User: The target is 3-hydroxylacyl-ACP dehydratase from Holophagaceae.

Target sequence: MRPAEDLLVHRPPMLLLDAVLDHRRDGILARARVDPGAWYADARGAMPAWFGLELMAQAIAAYGGLNRRAQDREPRLGYLLGTRAYTCTLPAFPAGSELGIHAELKYLDDSGLSAFACGITLDGEEVATAILKTFEGERP

Starting minibinder: DDDDDVLTVTVYIDDDGRLTKIILEFDGIVLEYDLNMPVEPGSEIKIAYFIARQAFRFFKKIKKVRVRVVDEDGDIIKDKEVDVENVR

Here is the predicted structure of the unmutated complex.
């Protein structure tokens, strides 16, 4: 398990992941906990479901960060270019929940364009999915 | 002349109250987010601001954020512009 803070340029309060649990050639598994006192929390202390996109994006950034560290390369900025079918069965993730965030690489080209199949689990059940399109590199 | 520094965020809500699409537009660049999720009524502006803050990492010259909410028929039901400092 690796602390997410070591792998990402995000810092509190914008850093939503707390750890990377597994990193493979083609994917990553990360963890986050819904903090009822956090800036994102609603009146019930829950994390509204649209934050699932940011959780997924941070998992992808951690995946790229781990790959670059393995190659002794500098961190780079990543950009979320769009999503295909971000779907969540919940309006919010309950206060105190521990969320598993997985991202699996489906496409990568030499220009730095990527597509990831992502999901979020709550209590072992997948409650959100998406295909995220991302880019790493200089903005023209 | 000043519209080149306005980020436009368009939020699409269907008749069942589900968020179905968000489009970001700035300086001729368009980003599209396809979604299917329930949202609390009235949360559309907060969602738009959250998404706009992601764009601040990509676009450095944003001075204003315009938020539009569009219904399933394509009608704009909210249209609001604020200084970027009110979104950060």
């Amino acid at each position: 398990m690796r602390p997410a803070e070591d792998l990402l340029v995000h810092r509190p309060p914008m850093l939503l992941l707390d750890a990377v649990l597994d990193h493979r050639r083609d994917g990553i598994l990360a963890r986050a906990r819904v903090d009822p006192g956090a800036w994102y929390a609603d009146a019930r202390g829950a994390m509204p479901a649209w934050f699932g996109l940011e959780l997924m994006a941070q998992a992808i950034a951690a995946y790229g960060g781990l790959n670059r560290r393995a190659q002794d390369r500098e961190p780079r900025l990543g950009y979320l270019l769009g999503t295909r079918a971000y779907t969540c069965t919940l309006p919010a993730f309950p206060a105190g929940s521990e969320l598993g965030i997985h991202a699996e690489l489906k496409y990568l080209d030499d220009s730095g364009l990527s597509a990831f199949a992502c999901g979020i689990t709550l209590d072992g059940e997948e409650v959100a999915t998406a295909i995220l399109k991302t880019f790493e590199g200089e903005r023209p | 002349d000043d519209d080149d520094d306005v980020l436009t965020v368009t939020v699409y809500i269907d008749d069942d109250g589900r968020l179905t699409k968000i489009i970001l537009e700035f300086d001729g660049i368009v980003l599209e987010y396809d979604l299917n999720m329930p949202v609390e009524p009235g949360s559309e502006i907060k969602i738009a601001y959250f998404i706009a803050r992601q764009a601040f990492r990509f676009f450095k010259k944003i001075k204003k954020v315009r938020v539009r909410v569009v219904d399933e028929d394509g009608d704009i039901i909210k249209d609001k512009e604020v200084d970027v400092e009110n979104v950060r």

Advisor: Every structure and binding outcome here is a prediction from modelling, not a measurement.

User: Is binding impaired by mutating the binder's Asn36 to Asp and Met37 to Leu?

Advisor: Not at all; it's predicted to be greatly enhanced. Both sit on the binder's third strand, which pairs with a target strand. Asp36 keeps the backbone hydrogen bonding to target Tyr86 and extends it to Cys88, while Leu37 takes over methionine's hydrophobic contact with target Ala49, Trp50 and Tyr86. Longer strand pairing may explain the gain, though neither mutation is tested alone. This variant becomes the baseline.

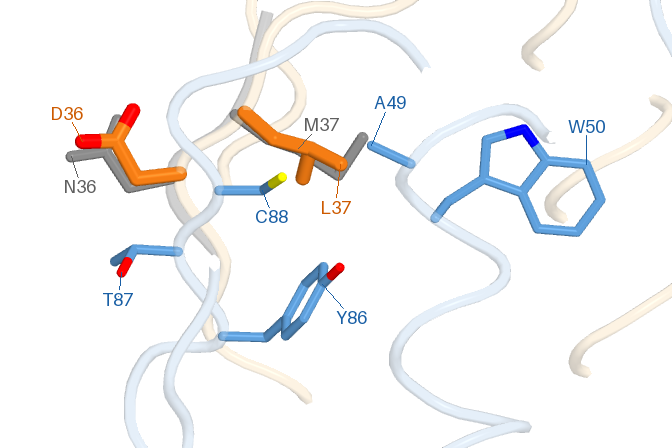
Met37 to Leu and Asn36 to Asp near target Trp50, Tyr86 and Cys88, with old side chains gray, new ones orange and target residues blue. Throughout, dashed lines are the polar contacts of just the one model drawn; the text follows the consensus of the predictions, so the two can differ.

User: Does the variant with Asp36 to His, Val39 to Ile and Arg57 to Ile show enhanced affinity over the baseline?

Advisor: No, predicted affinity is diminished. His36 rests against target Ala85 and Thr87 but loses the backbone bond to Cys88. Ile57, on the binder's first helix, trades target Tyr79 for a backbone bond to Arg139, and loop residue 39 still only grazes target Trp50. Shorter pairing may contribute.

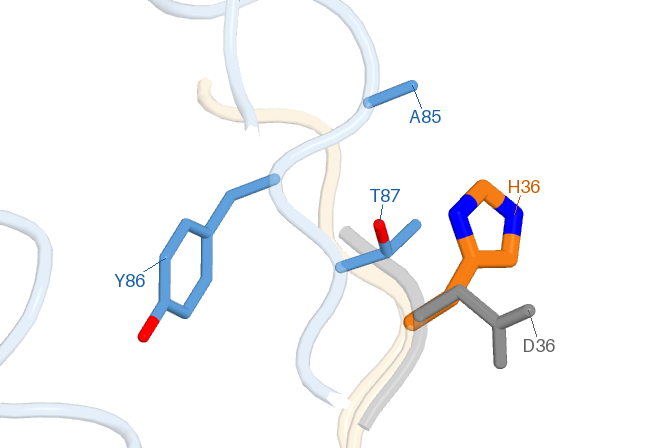
Asp36 to His beside target Ala85, Tyr86 and Thr87.

User: Would ordering Pro38 to Gly with Phe58 to Val give me a better binder than I have now?

Advisor: No, a much worse predicted binder. Pro38, ending the third strand, lies against target Leu90 and Pro91; glycine holds neither. On the helix, Phe58 reaches target Tyr79, Leu81 and Arg139, but valine reaches only Tyr79. Both mutations remove nonpolar surface, a likely cost.

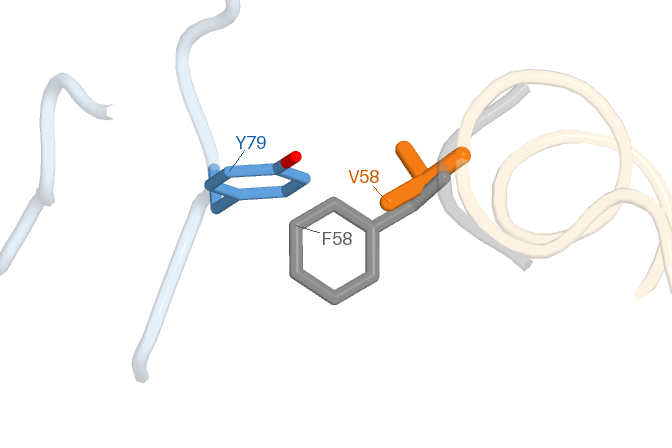
Phe58 to Val near target Tyr79, with the old binder laid onto the new pose.

User: Is binding impaired by Tyr33 to Gln, Leu35 to Ala and Phe50 to Trp?

Advisor: Yes, severely in the prediction, which finds no reliable bound arrangement. In the baseline, the strand's Tyr33 covers target Leu80, Leu81 and Gly82 and hydrogen-bonds to Leu80's backbone, while Leu35 meets target Tyr86. The helix's Phe50 sits against target Trp50, Phe51 and Glu54. Changing all these together obscures the cause.

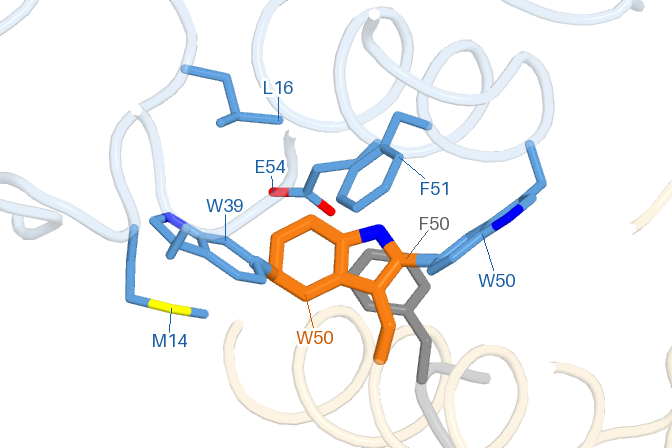
Phe50 to Trp near target Trp50, Phe51 and Glu54.

User: Does the variant with Glu32 to Asn, Ile47 to Ser and Phe50 to Leu show enhanced affinity?

Advisor: No, predicted affinity is sharply diminished. Asn32 loses the strand's backbone pairing with target Thr83. On the helix, Ser47 adds a hydrogen bond to target Trp50 and Leu50 keeps phenylalanine's partners, but both are smaller. Looser pairing and thinner hydrophobic cover may outweigh the new bond.

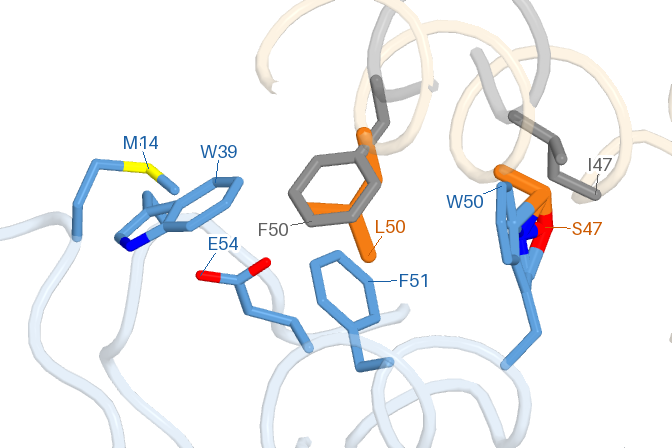
Phe50 to Leu and Ile47 to Ser near target Trp50, Phe51 and Glu54.

User: Would ordering Tyr33 to Val with Pro38 to Ile give me a better binder?

Advisor: No, a far worse one by prediction, with no dependable docking. Tyrosine's ring against target Leu80 to Gly82 and proline's against Leu90 and Pro91 both go. The replacements are hydrophobic, so shape may matter as well as greasiness.

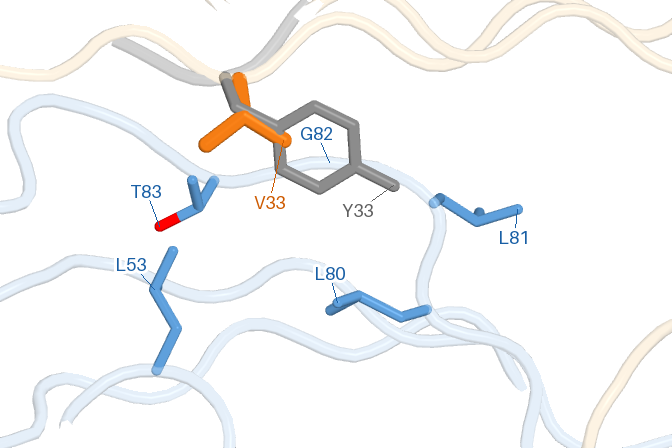
Tyr33 to Val near target Leu80, Leu81 and Gly82.

User: Is binding impaired by Tyr33 to Phe and Arg57 to Tyr?

Advisor: No, it's predicted to be preserved. Phe33 lacks the hydroxyl to bond with target Leu80's backbone, yet still covers Leu80 and Gly82, suggesting that the ring matters more. Tyr57 leaves target Tyr79 for Arg11. The effects could offset each other, and the baseline stays.

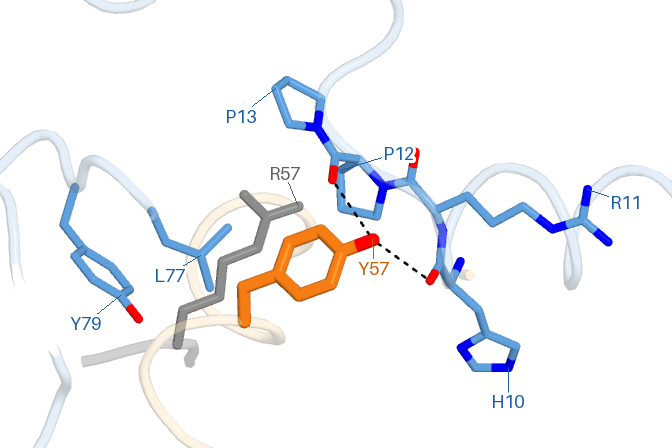
Arg57 to Tyr near target Arg11 and Tyr79.

User: Does the variant with Glu32 to Lys, Asp34 to Ser and Leu37 to Lys show enhanced affinity?

Advisor: No, predicted affinity is greatly diminished, and the model cannot place the binder with confidence. Baseline Glu32 and Asp34 pair through their backbones with target Thr83, and Asp34 also with Tyr86. Lys37 would put a charge among target Ala49, Trp50 and Tyr86, a plausible but unisolated penalty.

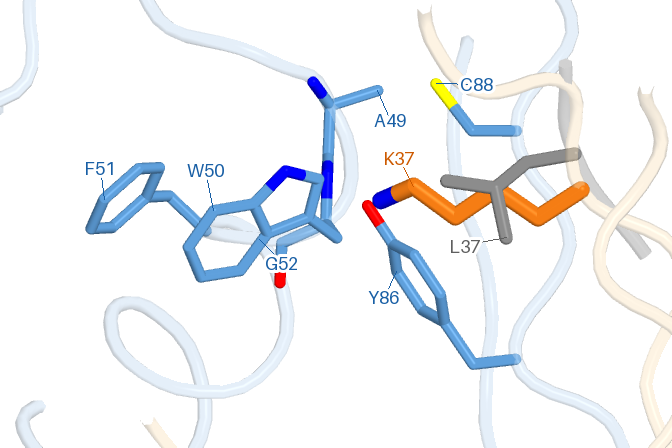
Leu37 to Lys near target Ala49, Trp50 and Tyr86, with the variant laid onto the earlier design's pose.

User: Would ordering Ile29 to Phe, Leu35 to Phe and Leu37 to Val give me a better binder?

Advisor: Yes, a better predicted binder, and the new baseline. All lie on the third strand. Phe35 keeps target Tyr86 and also reaches Leu53, while Val37, whose branched shape suits strands, retains Ala49, Trp50 and Tyr86. Residue 29 has no lasting target contact either way. Fuller hydrophobic filling may help, but the credit is shared.

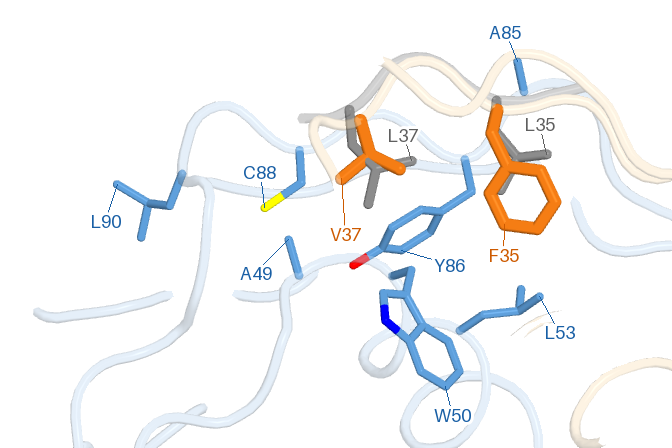
Leu37 to Val and Leu35 to Phe near target Trp50, Leu53 and Tyr86.

User: Is binding impaired by Leu24 to Val and Phe50 to Leu?

Advisor: Yes, it's predicted to be impaired. Leu50 keeps target Trp50 and Phe51 but loses Glu54, and the binder's Val37 slips off target Trp50. Losing the ring is a likely cause, although residue 24, on the second strand and off the interface, could affect the fold.

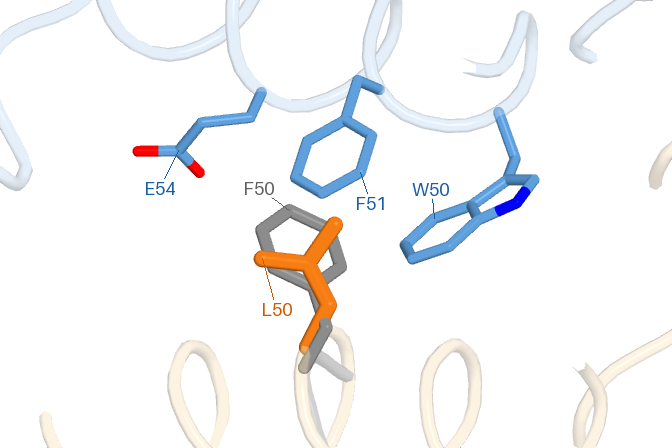
Phe50 to Leu beside target Trp50, Phe51 and Glu54.

User: Does the variant with Leu19 to Ile and Pro38 to Ser show enhanced affinity?

Advisor: No, predicted affinity is much diminished. Residue 19, on the second strand, stays clear of the target. Ser38 only brushes target Pro91, where proline sat firmly, and neighboring Val37 loses target Ala49 and Trp50. Proline's rigidity may hold this end of the strand in place.

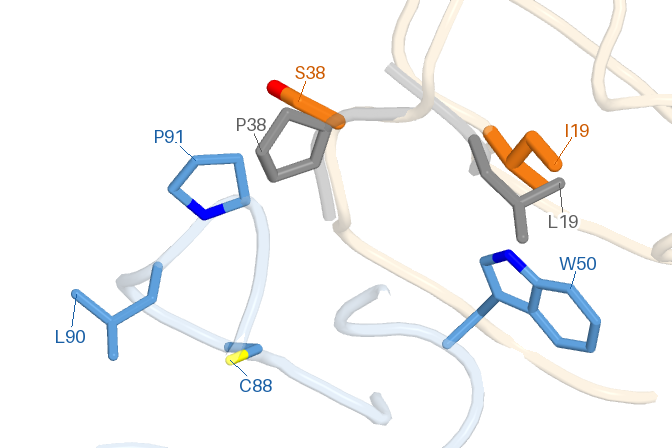
Pro38 to Ser and Leu19 to Ile, with target Trp50, Leu90 and Pro91.

User: Would ordering Phe50 to Leu, Arg57 to Tyr and Phe58 to His give me a better binder?

Advisor: No, a worse predicted binder. Leu50 again loses target Glu54, and Tyr57 moves from Tyr79 and Arg139 to Leu77. His58 bonds to target Gly78's backbone but gives up Leu81 and Pro140, while the binder's Asp36 unpairs from Cys88. The new polar contact apparently cannot repay these losses.

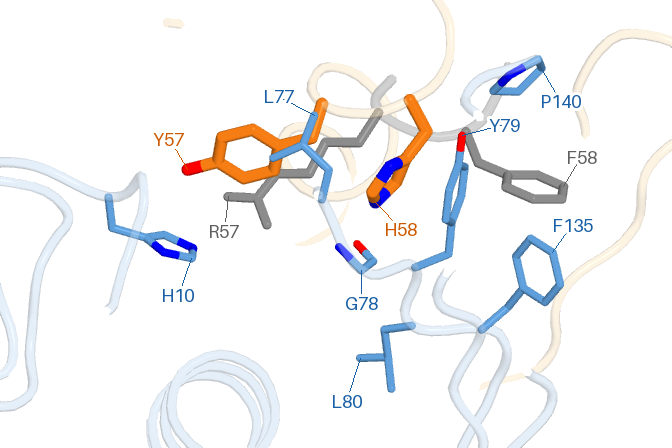
Phe58 to His and Arg57 to Tyr near target Leu77, Gly78 and Tyr79.

User: Is binding impaired by Phe35 to Ile, Phe50 to Gln and Phe58 to Glu?

Advisor: Yes, heavily in the model, and the binder shifts. Ile35 loses target Leu53, Gln50 hydrogen-bonds to target Trp50 but leaves Glu54, and Glu58 merely skims Gly78 and Arg139. The binder's Glu32 also unpairs from Thr83. Stripping aromatic rings from these largely nonpolar patches probably unseats it.

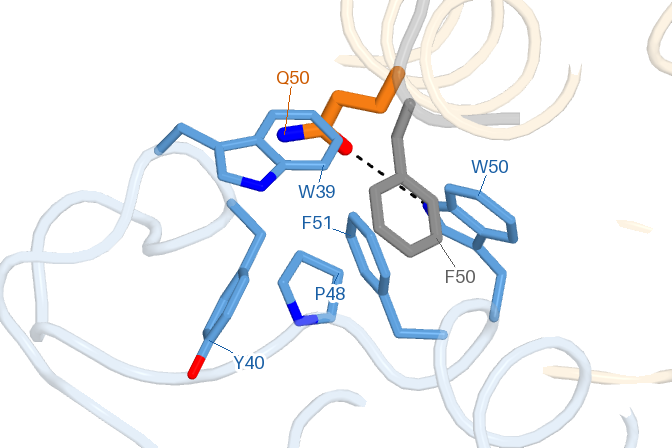
Phe50 to Gln near target Trp39, Trp50 and Phe51, with the old binder laid onto the new pose.

User: Does the variant with Tyr33 to Leu, Asp36 to Glu and Phe58 to Tyr show enhanced affinity?

Advisor: No, predicted affinity is diminished. Glu36 preserves aspartate's contacts, so suspicion falls on the others. Leu33 gains target Leu53 but loses Leu81 and the bond to Leu80. Tyr58, like histidine, bonds to target Gly78's backbone and abandons Leu81 and Pro140.

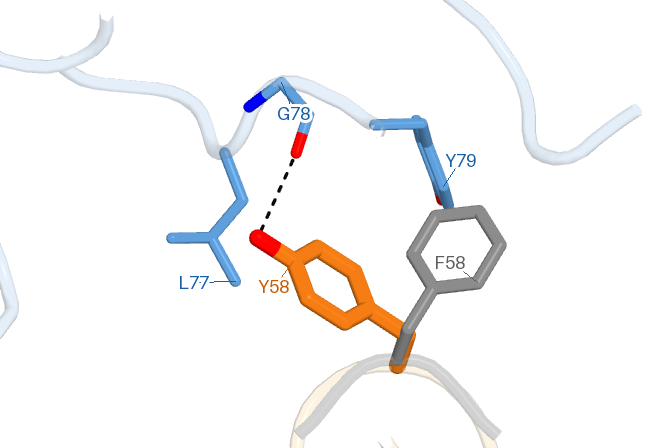
Phe58 to Tyr near target Leu77, Gly78 and Tyr79, with the old binder laid onto the new pose.

User: Would ordering Leu19 to Phe, Phe35 to Trp and Lys60 to His give me a better binder?

Advisor: No, a far worse predicted binder, without a trustworthy bound structure. Trp35 may be too bulky for phenylalanine's place by target Leu53 and Tyr86. However, Phe19 could disturb the binder's fold, and His60 replaces a loop lysine that leans on target Arg139.

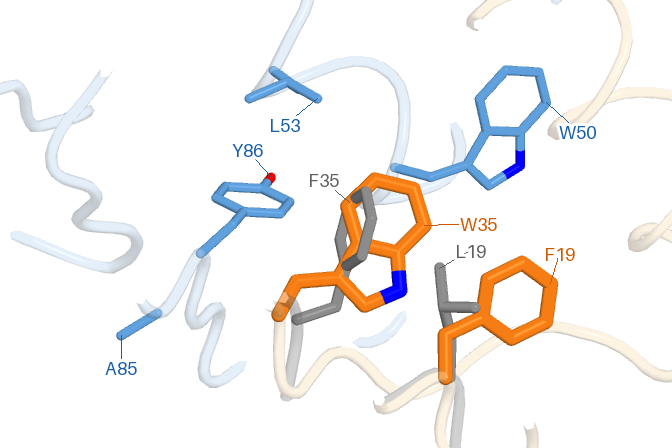
Phe35 to Trp and Leu19 to Phe, with target Leu53 and Tyr86.

User: Is binding impaired by Phe50 to Tyr and Arg57 to Tyr?

Advisor: Not at all; it's predicted to be enhanced, making this the baseline. Tyr50 keeps a ring against target Trp50, Phe51 and Glu54 and adds a hydrogen bond to Glu54. Tyr57 retains arginine's contact with target Tyr79 and backbone bond to Arg139. The added bond is an attractive explanation, though Tyr57 may contribute.

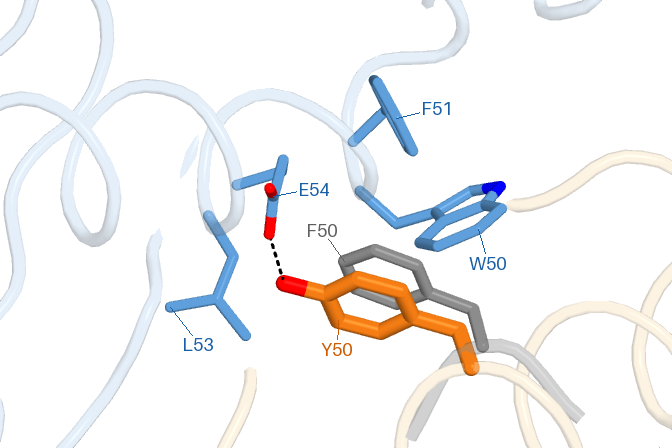
Phe50 to Tyr beside target Trp50, Phe51 and Glu54.

User: Does the variant with Tyr50 to Leu and Phe58 to Pro show enhanced affinity?

Advisor: No, predicted affinity is steeply diminished. Leu50 keeps the same neighbors but cannot hydrogen-bond to target Glu54, although the binder's Gln54 now does. Pro58 loses phenylalanine's hold on target Tyr79, Phe135 and Pro140, and may also distort the helix.

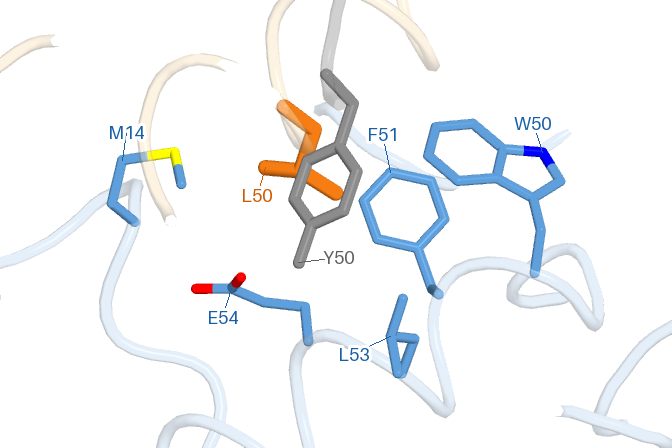
Tyr50 to Leu near target Trp50, Phe51 and Glu54.

User: Would ordering Lys46 to Ala with Tyr50 to Trp give me a better binder?

Advisor: No, a worse predicted binder. On the helix, Ala46 hardly reaches target Trp50, which lysine's long chain lay against. The binder's new Trp50 adds target Leu53 but loses the hydrogen bond to Glu54. Extra bulk seems not to make up for these losses.

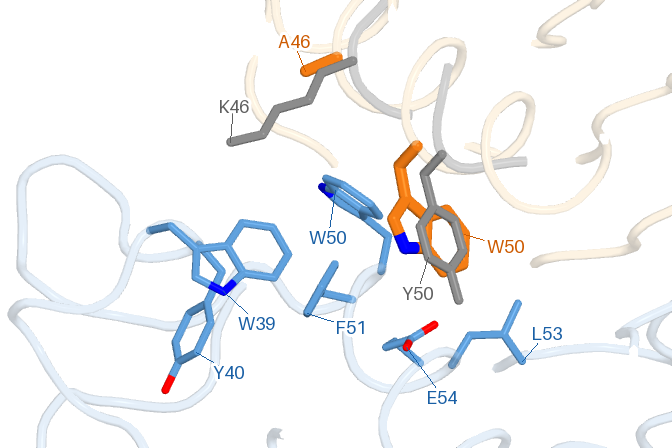
Tyr50 to Trp and Lys46 to Ala near target Trp50, Leu53 and Glu54.

User: Which design is best overall?

Advisor: The baseline carrying Ile29 to Phe, Leu35 to Phe, Asn36 to Asp, Met37 to Val, Phe50 to Tyr and Arg57 to Tyr. It has a confidently modelled interface and is predicted to bind far better than the start.

Its sequence: DDDDDVLTVTVYIDDDGRLTKIILEFDGFVLEYDFDVPVEPGSEIKIAYYIARQAFYFFKKIKKVRVRVVDEDGDIIKDKEVDVENVR

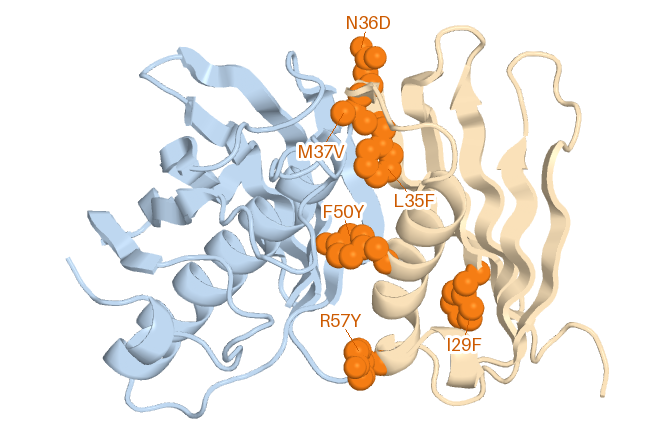
The whole final complex, with the target pale blue, the binder pale orange and side chains that differ from the start as orange spheres.

User: What does this target want from a binder?

Advisor: The predictions favor a strand whose backbone, at binder positions 32, 34 and 36, pairs with target Thr83, Tyr86 and Cys88. Along it, they favor Tyr or Phe at 33 over target Leu80 and Gly82, Phe at 35 against Leu53 and Tyr86, Val or Leu at 37 beside Ala49 and Trp50, and Pro at 38 against Pro91.

On the binder's helix, they favor keeping Lys46 and Ile47 against target Trp50, with Tyr at 50 offering both a ring and a hydrogen bond to Glu54. Phe suits 58, beside target Tyr79 and Pro140, while 57 accepts Arg or Tyr.

Since mutations come in groups, individual preferences remain inferences. The predictions argue against losing the rings at binder positions 33, 50 and 58, replacing Pro38, putting charge at 37, or enlarging 35 or 50 to Trp. New hydrogen bonds appear most useful when the strand pairing and hydrophobic contacts stay intact.